Researcher: This site on the Bacillota flagellar protein FliS mixes greasy helical surface with acidic and basic side chains, so a binder has to displace water without stranding charges. What suits it?

The target sequence is: MLNKEEIEKRILSTNEAGLVTILYEAIIDNFEDSIVAIDEKDYNELNYINNNSRDILAELLSTLQGNSEIAKNLKEIYIYINKLLTMGESNKDRTYFEKAIKITMPLKEGFSELEKNIDPKIVTGLTYGKSNLAEYQLKGNKDFKG

The starting minibinder is: SRKKRLKKLLKKYGKKLPKTEAAEKLKKEAEEIIEEFDDDEEEAEILLKLFDVFFYLIYLANNQ

The two are predicted to dock like this:
């Protein structure tokens, strides 16, 4: 579990696969904390933690660009994780967070292997697939200042 | 059962993985995940997507 200063130093020194890995590590820590909150019946803390977890999911979604098969699969996985967070909070049931960890851990490990062993350009293709086409399509987005 | 379908698909995909220590370890982790999951249709569909991503990431990591 990295503190804020360690996370900031790692962000400055790693590649895009490492950034995604950091996000997965952070959300897994939150899932573990949500389990503790349920066990202690601290449901205000559970809500606070889950809101932070949803912010991390939003950041993970922002890393997905284009229409690659992997990007589509990751998006659907993140939507399902959000459903697990909602069900875990609504039912006061730690098993939904245990499932979220089981799903997220392999993703963390896979991106961690990419961080160690692969060119960041290849990982950029995974998360930035059709971003060039998206930018050309966004060229029609009119400047709202002159 | 959906567990049996997932195990069959993992076995099929596992034959396509590189023969590295990392790939073998991750294949075993996938097998453990399947054993622990409920036989739920929505979860099974998510596990299929997870395995697609998982195997692709390992393939990329071991093949430049």
């Amino acid at each position: 579990m990295l503190n804020k200063e360690e996370i900031e130093k790692r962000i400055l020194s790693t590649n895009e696969a490492g950034l995604v890995t950091i996000l997965y590590e952070a959300i897994i820590d939150n899932f573990e904390d949500s389990i503790v909150a349920i066990d202690e019946k601290d449901y205000n803390e559970l809500n606070y933690i889950n809101n932070n977890s949803r912010d991390i999911l939003a950041e993970l979604l922002s890393t997905l660009q284009g229409n690659s098969e992997i990007a589509k699969n990751l998006k659907e996985i993140y939507i399902y994780i959000n459903k697990l967070l909602t069900m875990g909070e609504s039912n006061k049931d730690r098993t939904y967070f245990e499932k979220a960890i089981k799903i997220t851990m392999p993703l963390k490990e896979g991106f961690s292997e990419l961080e160690k062993n692969i060119d960041p350009k290849i990982v950029t293709g995974l998360t930035y697939g059709k971003s060039n086409l998206a930018e050309y399509q966004l060229k029609g987005n009119k400047d709202f200042k002159g | 059962s959906r567990k049996k379908r997932l195990k069959k698909l993992l076995k099929k995909y596992g034959k396509k993985l590189p023969k590295t220590e990392a790939a073998e370890k991750l294949k075993k982790e996938a097998e453990e995940i399947i054993e622990e999951f409920d036989d739920d249709e929505e979860e099974a569909e998510i596990l299929l997507k997870l395995f697609d991503v998982f195997f692709y990431l390992i393939y990329l990591a071991n093949n430049q």

Modeller: Every structure and outcome here is a computed prediction, with no experiment behind it. Residues we mention up to position 64 are the binder's, and higher numbers are the target's. Each round starts from the parent, the best design so far.

Researcher: Round one is F54M+Y56M. F54 rests on P106 and Y56 on I70. Quick sanity check: gain, loss, or wash?

Modeller: A predicted gain, and this becomes the parent. Both methionines keep the same partners. Flexible chains may fit better than rings, though neither substitution can be credited alone.

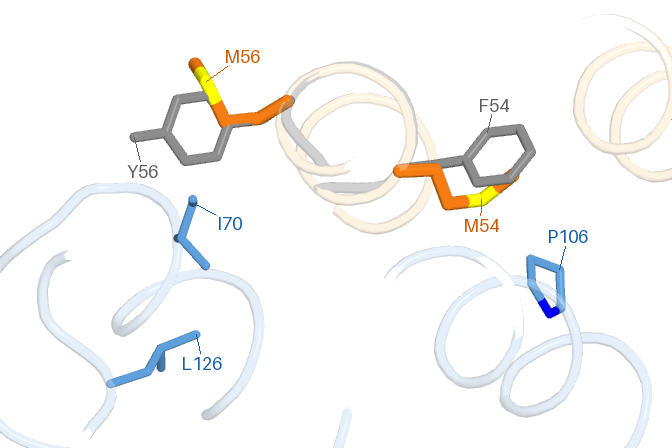
F54M and Y56M near I70 and P106, with old side chains gray, new ones orange and target residues blue. Throughout, dashed lines are the polar contacts of just the one model drawn; only those that persist from model to model count as bonds in the text.

Researcher: L50 sits against I77, I103 and L107, D52 grazes N73, and L57 meets G110 and F111. Does L50G+D52K+L57I compromise recognition?

Modeller: Yes, predicted recognition suffers, so the parent stays. G50 only brushes I77 and L107, K52 skims E69 and N73, and I57 adds L114. Glycine probably leaves a hydrophobic gap and loosens the helix.

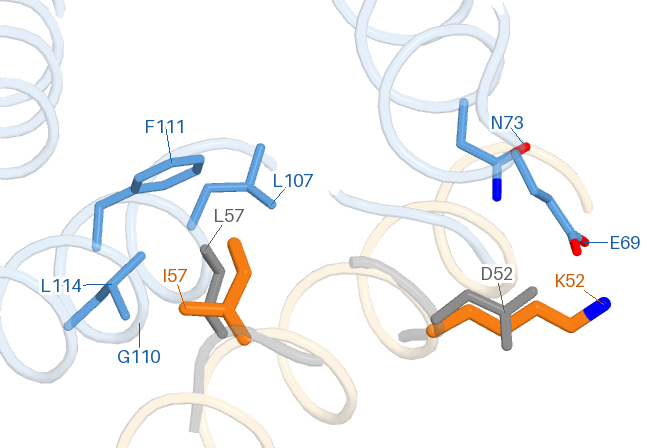
L57I and D52K with E69, N73, F111 and L114.

Researcher: E36 forms a salt bridge with K102, E42 bridges to K83 and touches Y80, and A61 meets E113 and L114. Is E36K+E42D+A61S an improvement over the parent?

Modeller: No, it's a large predicted step backward. The binder cannot be placed reliably, so its new contacts are unknown. Reversing one acid and shortening another plausibly disrupts both lysine pairings.

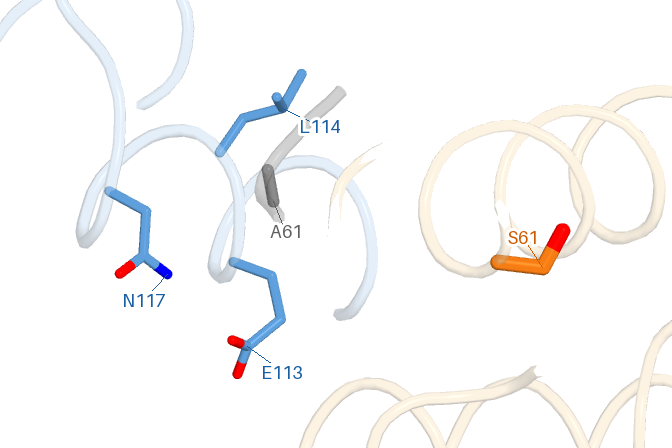
A61S laid onto the parent's pose, near E113, L114 and N117.

Researcher: How would binding shift with E42N+K49Q+L57M? E42 engages Y80 and K83, K49 bridges to E76 beside N73 and I77, and L57 covers G110 and F111.

Modeller: It is predicted to weaken sharply. N42 has no lasting contact, Q49 keeps its neighbours without the bridge, and M57 adds L107 and L114. The lost charge pairs may outweigh the extra packing.

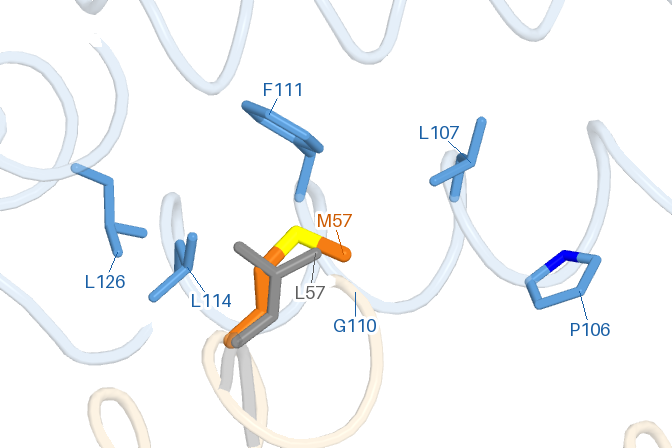
L57M among L107, G110, F111 and L114.

Researcher: A22 touches E113, E29 sits near the like-charged E109, and V53 nestles against L74 and L107. Is A22S+E29K+V53A a gain, loss, or wash?

Modeller: A predicted loss. S22 keeps E113 and K29 bridges to E109, but A53 hardly reaches its neighbours. Alanine is probably too small for that hydrophobic patch.

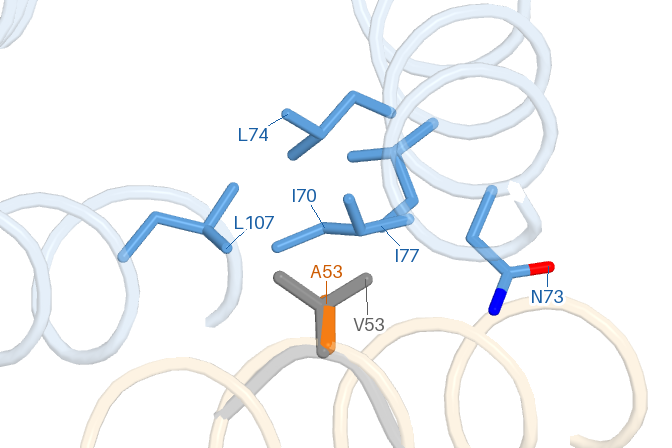
V53A facing I70, N73, L74 and L107.

Researcher: Does E29K+V53S+Q64Y compromise recognition? E29 and V53 start as before, while Q64 lies against N117 and I118, hydrogen bonding to their backbone.

Modeller: Yes, modelled recognition is compromised. K29 again bridges to E109, S53 contacts only I70, and Y64 moves to I122. Losing valine's packing is the shared suspect, though the lost hydrogen bonds may contribute.

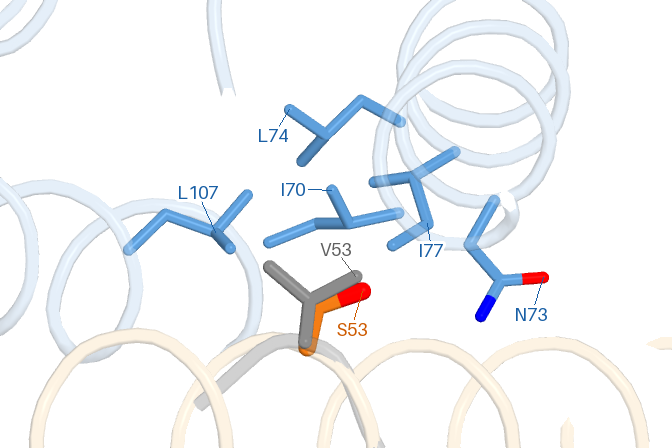
V53S with I70, L74 and L107.

Researcher: K49 pairs with E76, and V53 leans on L74 and L107. Does K49N+V53R improve on the parent?

Modeller: No, predicted binding is far worse, with no trustworthy pose to inspect. Arginine would probably push a charge into greasy surroundings, while asparagine cannot form a salt bridge.

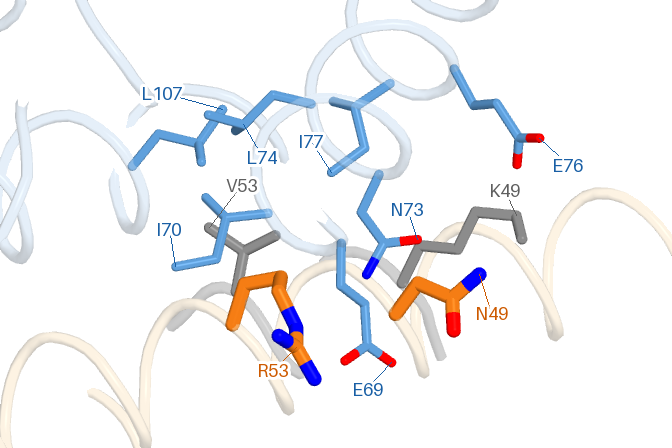
V53R and K49N with L74, E76, I77 and L107.

Researcher: E24 has no stable partner, D52 grazes N73, and L60 just reaches L114. How would binding shift with E24K+D52Y+L60I?

Modeller: It is predicted to strengthen, giving a new parent. K24 stays unengaged, Y52 lies against E69 and I70, and I60 settles on L114. Elsewhere, D38 bridges to K99. Fuller packing probably helps, as may removing an acid near E69.

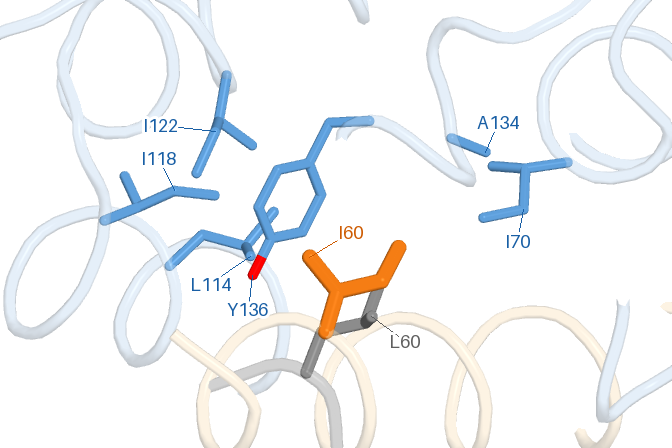
L60I near I70, L114 and I118.

Researcher: L26 rests on P106, and E29 still faces E109. Quick check on L26Q+E29R: gain, loss, or wash?

Modeller: A predicted wash, so the parent stays. Q26 keeps P106 and hydrogen bonds to its backbone, while R29 lies along M105 and P106 without a salt bridge. The cost of stripping water from polar groups may cancel these additions.

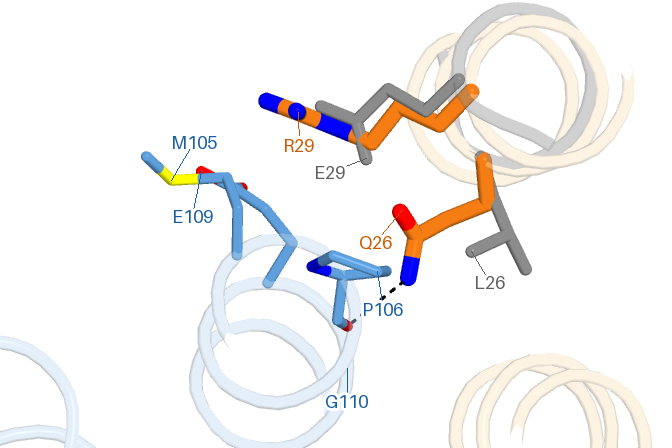
E29R and L26Q beside M105, P106 and E109.

Researcher: E42 engages Y80 and K83, E43 bridges to K99, and I60 sits on L114. Does E42A+E43R+I60L compromise recognition?

Modeller: Yes, in the prediction. A42 loses contact, R43 puts a positive charge near K99, and L60 only skims I70, L114 and I118. Giving up both acid–lysine pairs is the likely cost.

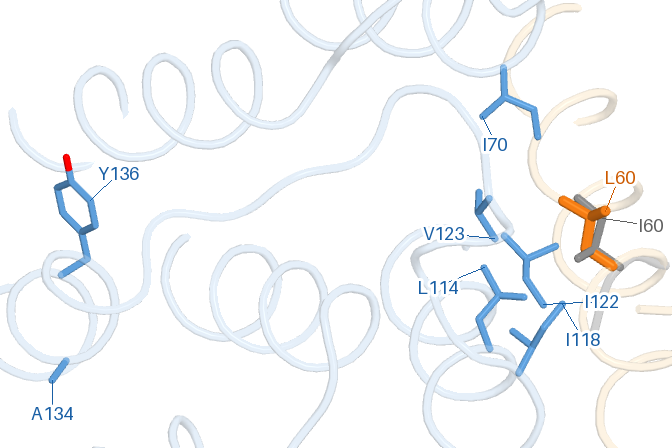
I60L with I70, L114 and I118.

Researcher: E36 pairs with K102, Y52 covers E69 and I70, and V53 meets I70, L74 and L107. Is E36K+Y52A+V53S an improvement?

Modeller: No, a predicted step backward. K36 confronts K102, A52 merely brushes N73, S53 retains only I70, and D38's bridge disappears. Repulsion and thinner packing could both contribute.

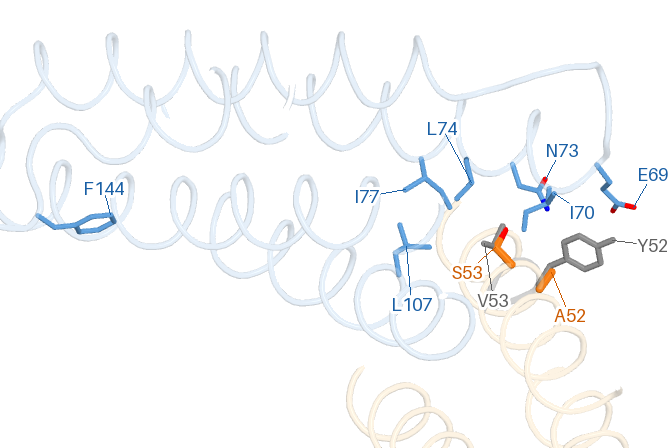
V53S and Y52A with E69, I70, L74 and L107.

Researcher: With E29 near E109 and I60 on L114, how would binding shift under E29Q+I60L?

Modeller: It is not expected to shift, and the parent stays. Q29 hydrogen bonds to E109, L60 makes only glancing contacts, and D38's bridge is lost. Relieved repulsion may offset those losses, or each effect may be small.

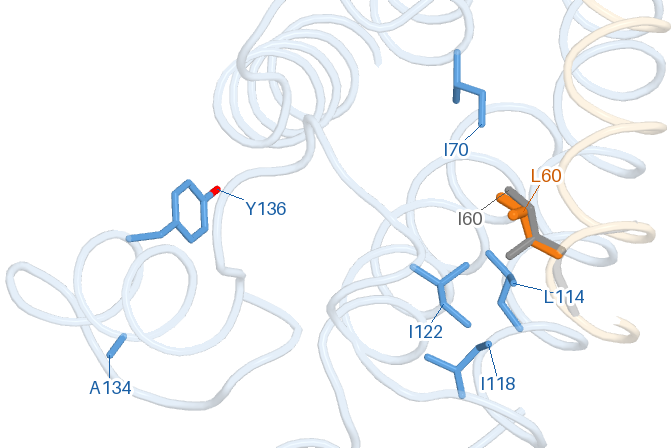
I60L beside L114, I118 and Y136.

Researcher: L47 has no lasting contact, M56 touches I70, and I60 touches L114. L47F+M56Y+I60L: gain, loss, or wash?

Modeller: A predicted loss. F47 reaches I103, while Y56 and L60 keep the old partners. D38's bridge goes, but it also went last round without penalty, so the contacts don't explain this result.

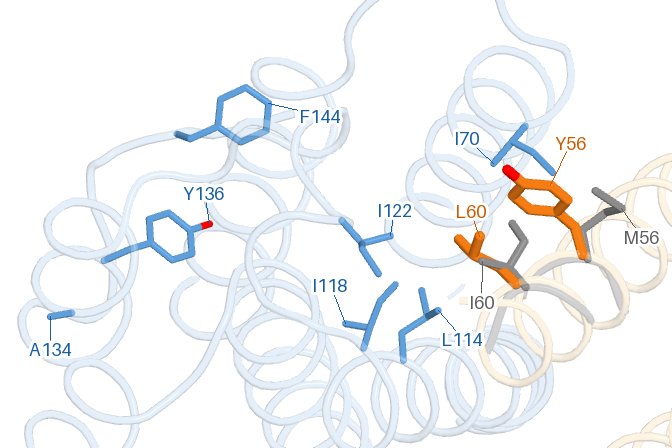
I60L and M56Y near I70, L114 and F144.

Researcher: E29 faces E109, I33 leans on K102, and L48 has no stable partner. Does E29R+I33L+L48E compromise recognition?

Modeller: No, predicted recognition improves, and this becomes the parent. R29 lies along M105 and P106 and bridges to E109, L33 keeps K102, and E48 stays unengaged. Turning repulsion into attraction plausibly helps, but E29R brought no gain alongside L26Q, so context seems to matter.

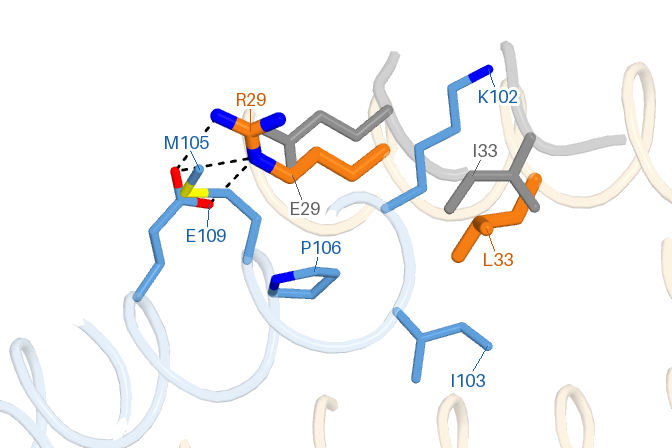
E29R and I33L with K102, M105, P106 and E109.

Researcher: E36 pairs with K102, E43 bridges to K99 and touches Y80, and F55 meets F144. Is E36G+E43D+F55K better than the parent?

Modeller: No, it is predicted to be much worse. All three positions lose steady contact, the binder shifts, and E42 and I46 lose packing against K83 and I77. Removing charge pairs and an aromatic contact together probably unseats it.

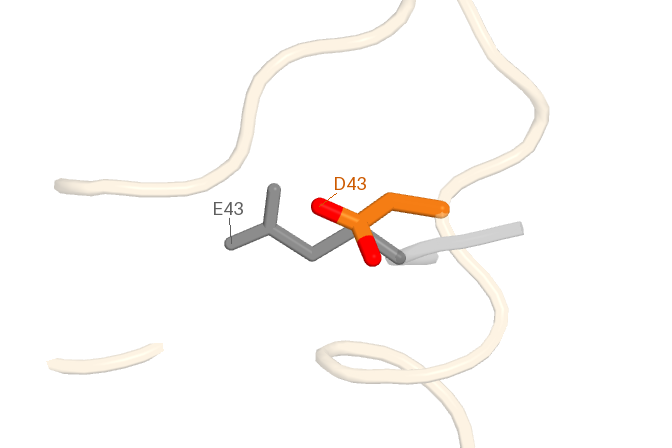
E43D, with the parent laid onto the variant's pose.

Researcher: L26 sits on P106, M56 on I70, and I60 on L114. How would binding shift with L26A+M56Y+I60L?

Modeller: Predicted binding holds level, so the parent stays. A26 loses contact and L60 sits loosely, but Y56 keeps I70, adds G140, N141 and F144, and hydrogen bonds to the target's backbone there. Gains and losses may balance.

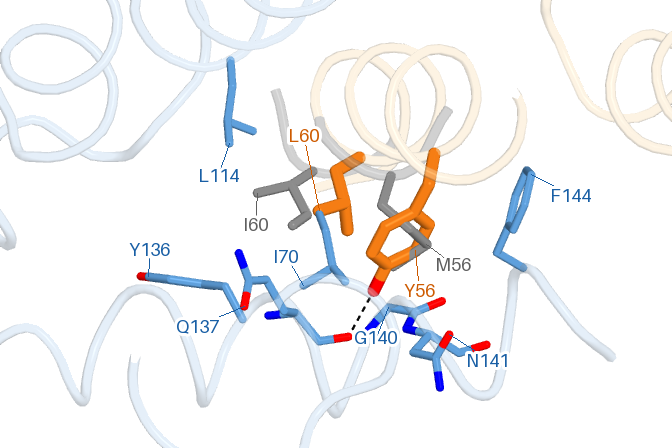
M56Y and I60L with I70, L114, G140, N141 and F144.

Researcher: L26 touches P106, V53 meets I70, L74 and L107, and Y59 grazes G140. Is L26M+V53W+Y59W a gain, loss, or wash?

Modeller: A computed wash, and it is not carried forward. M26 adds E109, W59 reaches D143 and F144, and W53 fits against I70, L74 and F111, hydrogen bonding to I70's backbone. A large hydrophobe seems tolerable there, though lost packing of E42 against K83 and Y52 against E69 may offset the additions.

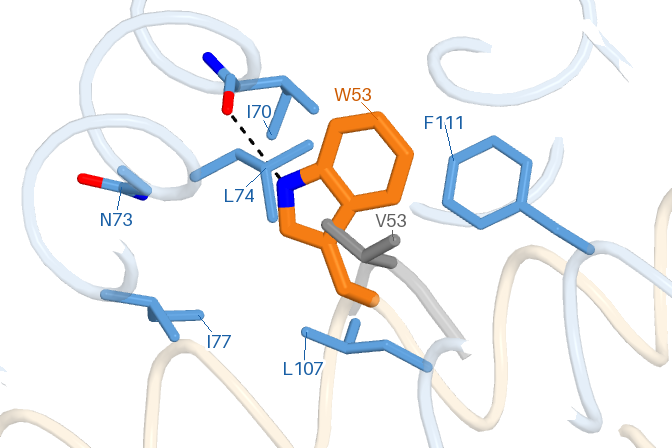
V53W among I70, L74, L107 and F111.

Researcher: Which design comes out best overall?

Modeller: The one from round fourteen, carrying E24K+E29R+I33L+L48E+D52Y+F54M+Y56M+L60I. Its interface is confidently modelled, and its predicted binding is far better than the start's.

Its sequence is: SRKKRLKKLLKKYGKKLPKTEAAKKLKKRAEELIEEFDDDEEEAEILEKLFYVMFMLIYIANNQ

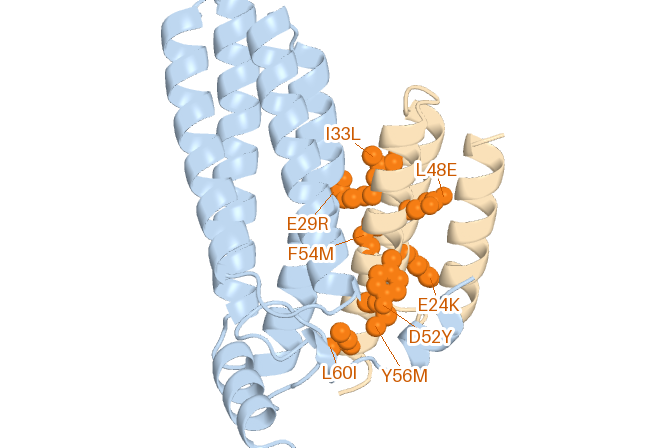
The final complex, with the target pale blue, the binder pale orange and side chains that differ from the start as orange spheres.

Researcher: So what does this target want from a binder?

Modeller: The predictions favor a hydrophobic stripe along the binder's third helix. I46 and L50 cover I77, V53 meets I70, L74 and L107, and L57 and I60 reach F111 and L114. Y52, M54 and M56 flank the stripe, and F55 touches F144. Position 53 appears to need nonpolar bulk, with valine or tryptophan accepted.

Around that core, they favor complementary charges: glutamates at 36, 42 and 43 facing K102, K83 and K99, and, in some contexts, arginine at 29 facing E109. They disfavor reversing, removing or shortening those acids, glycine at 50, and alanine, serine or arginine at 53. Because substitutions always came in groups, each of these preferences remains an inference.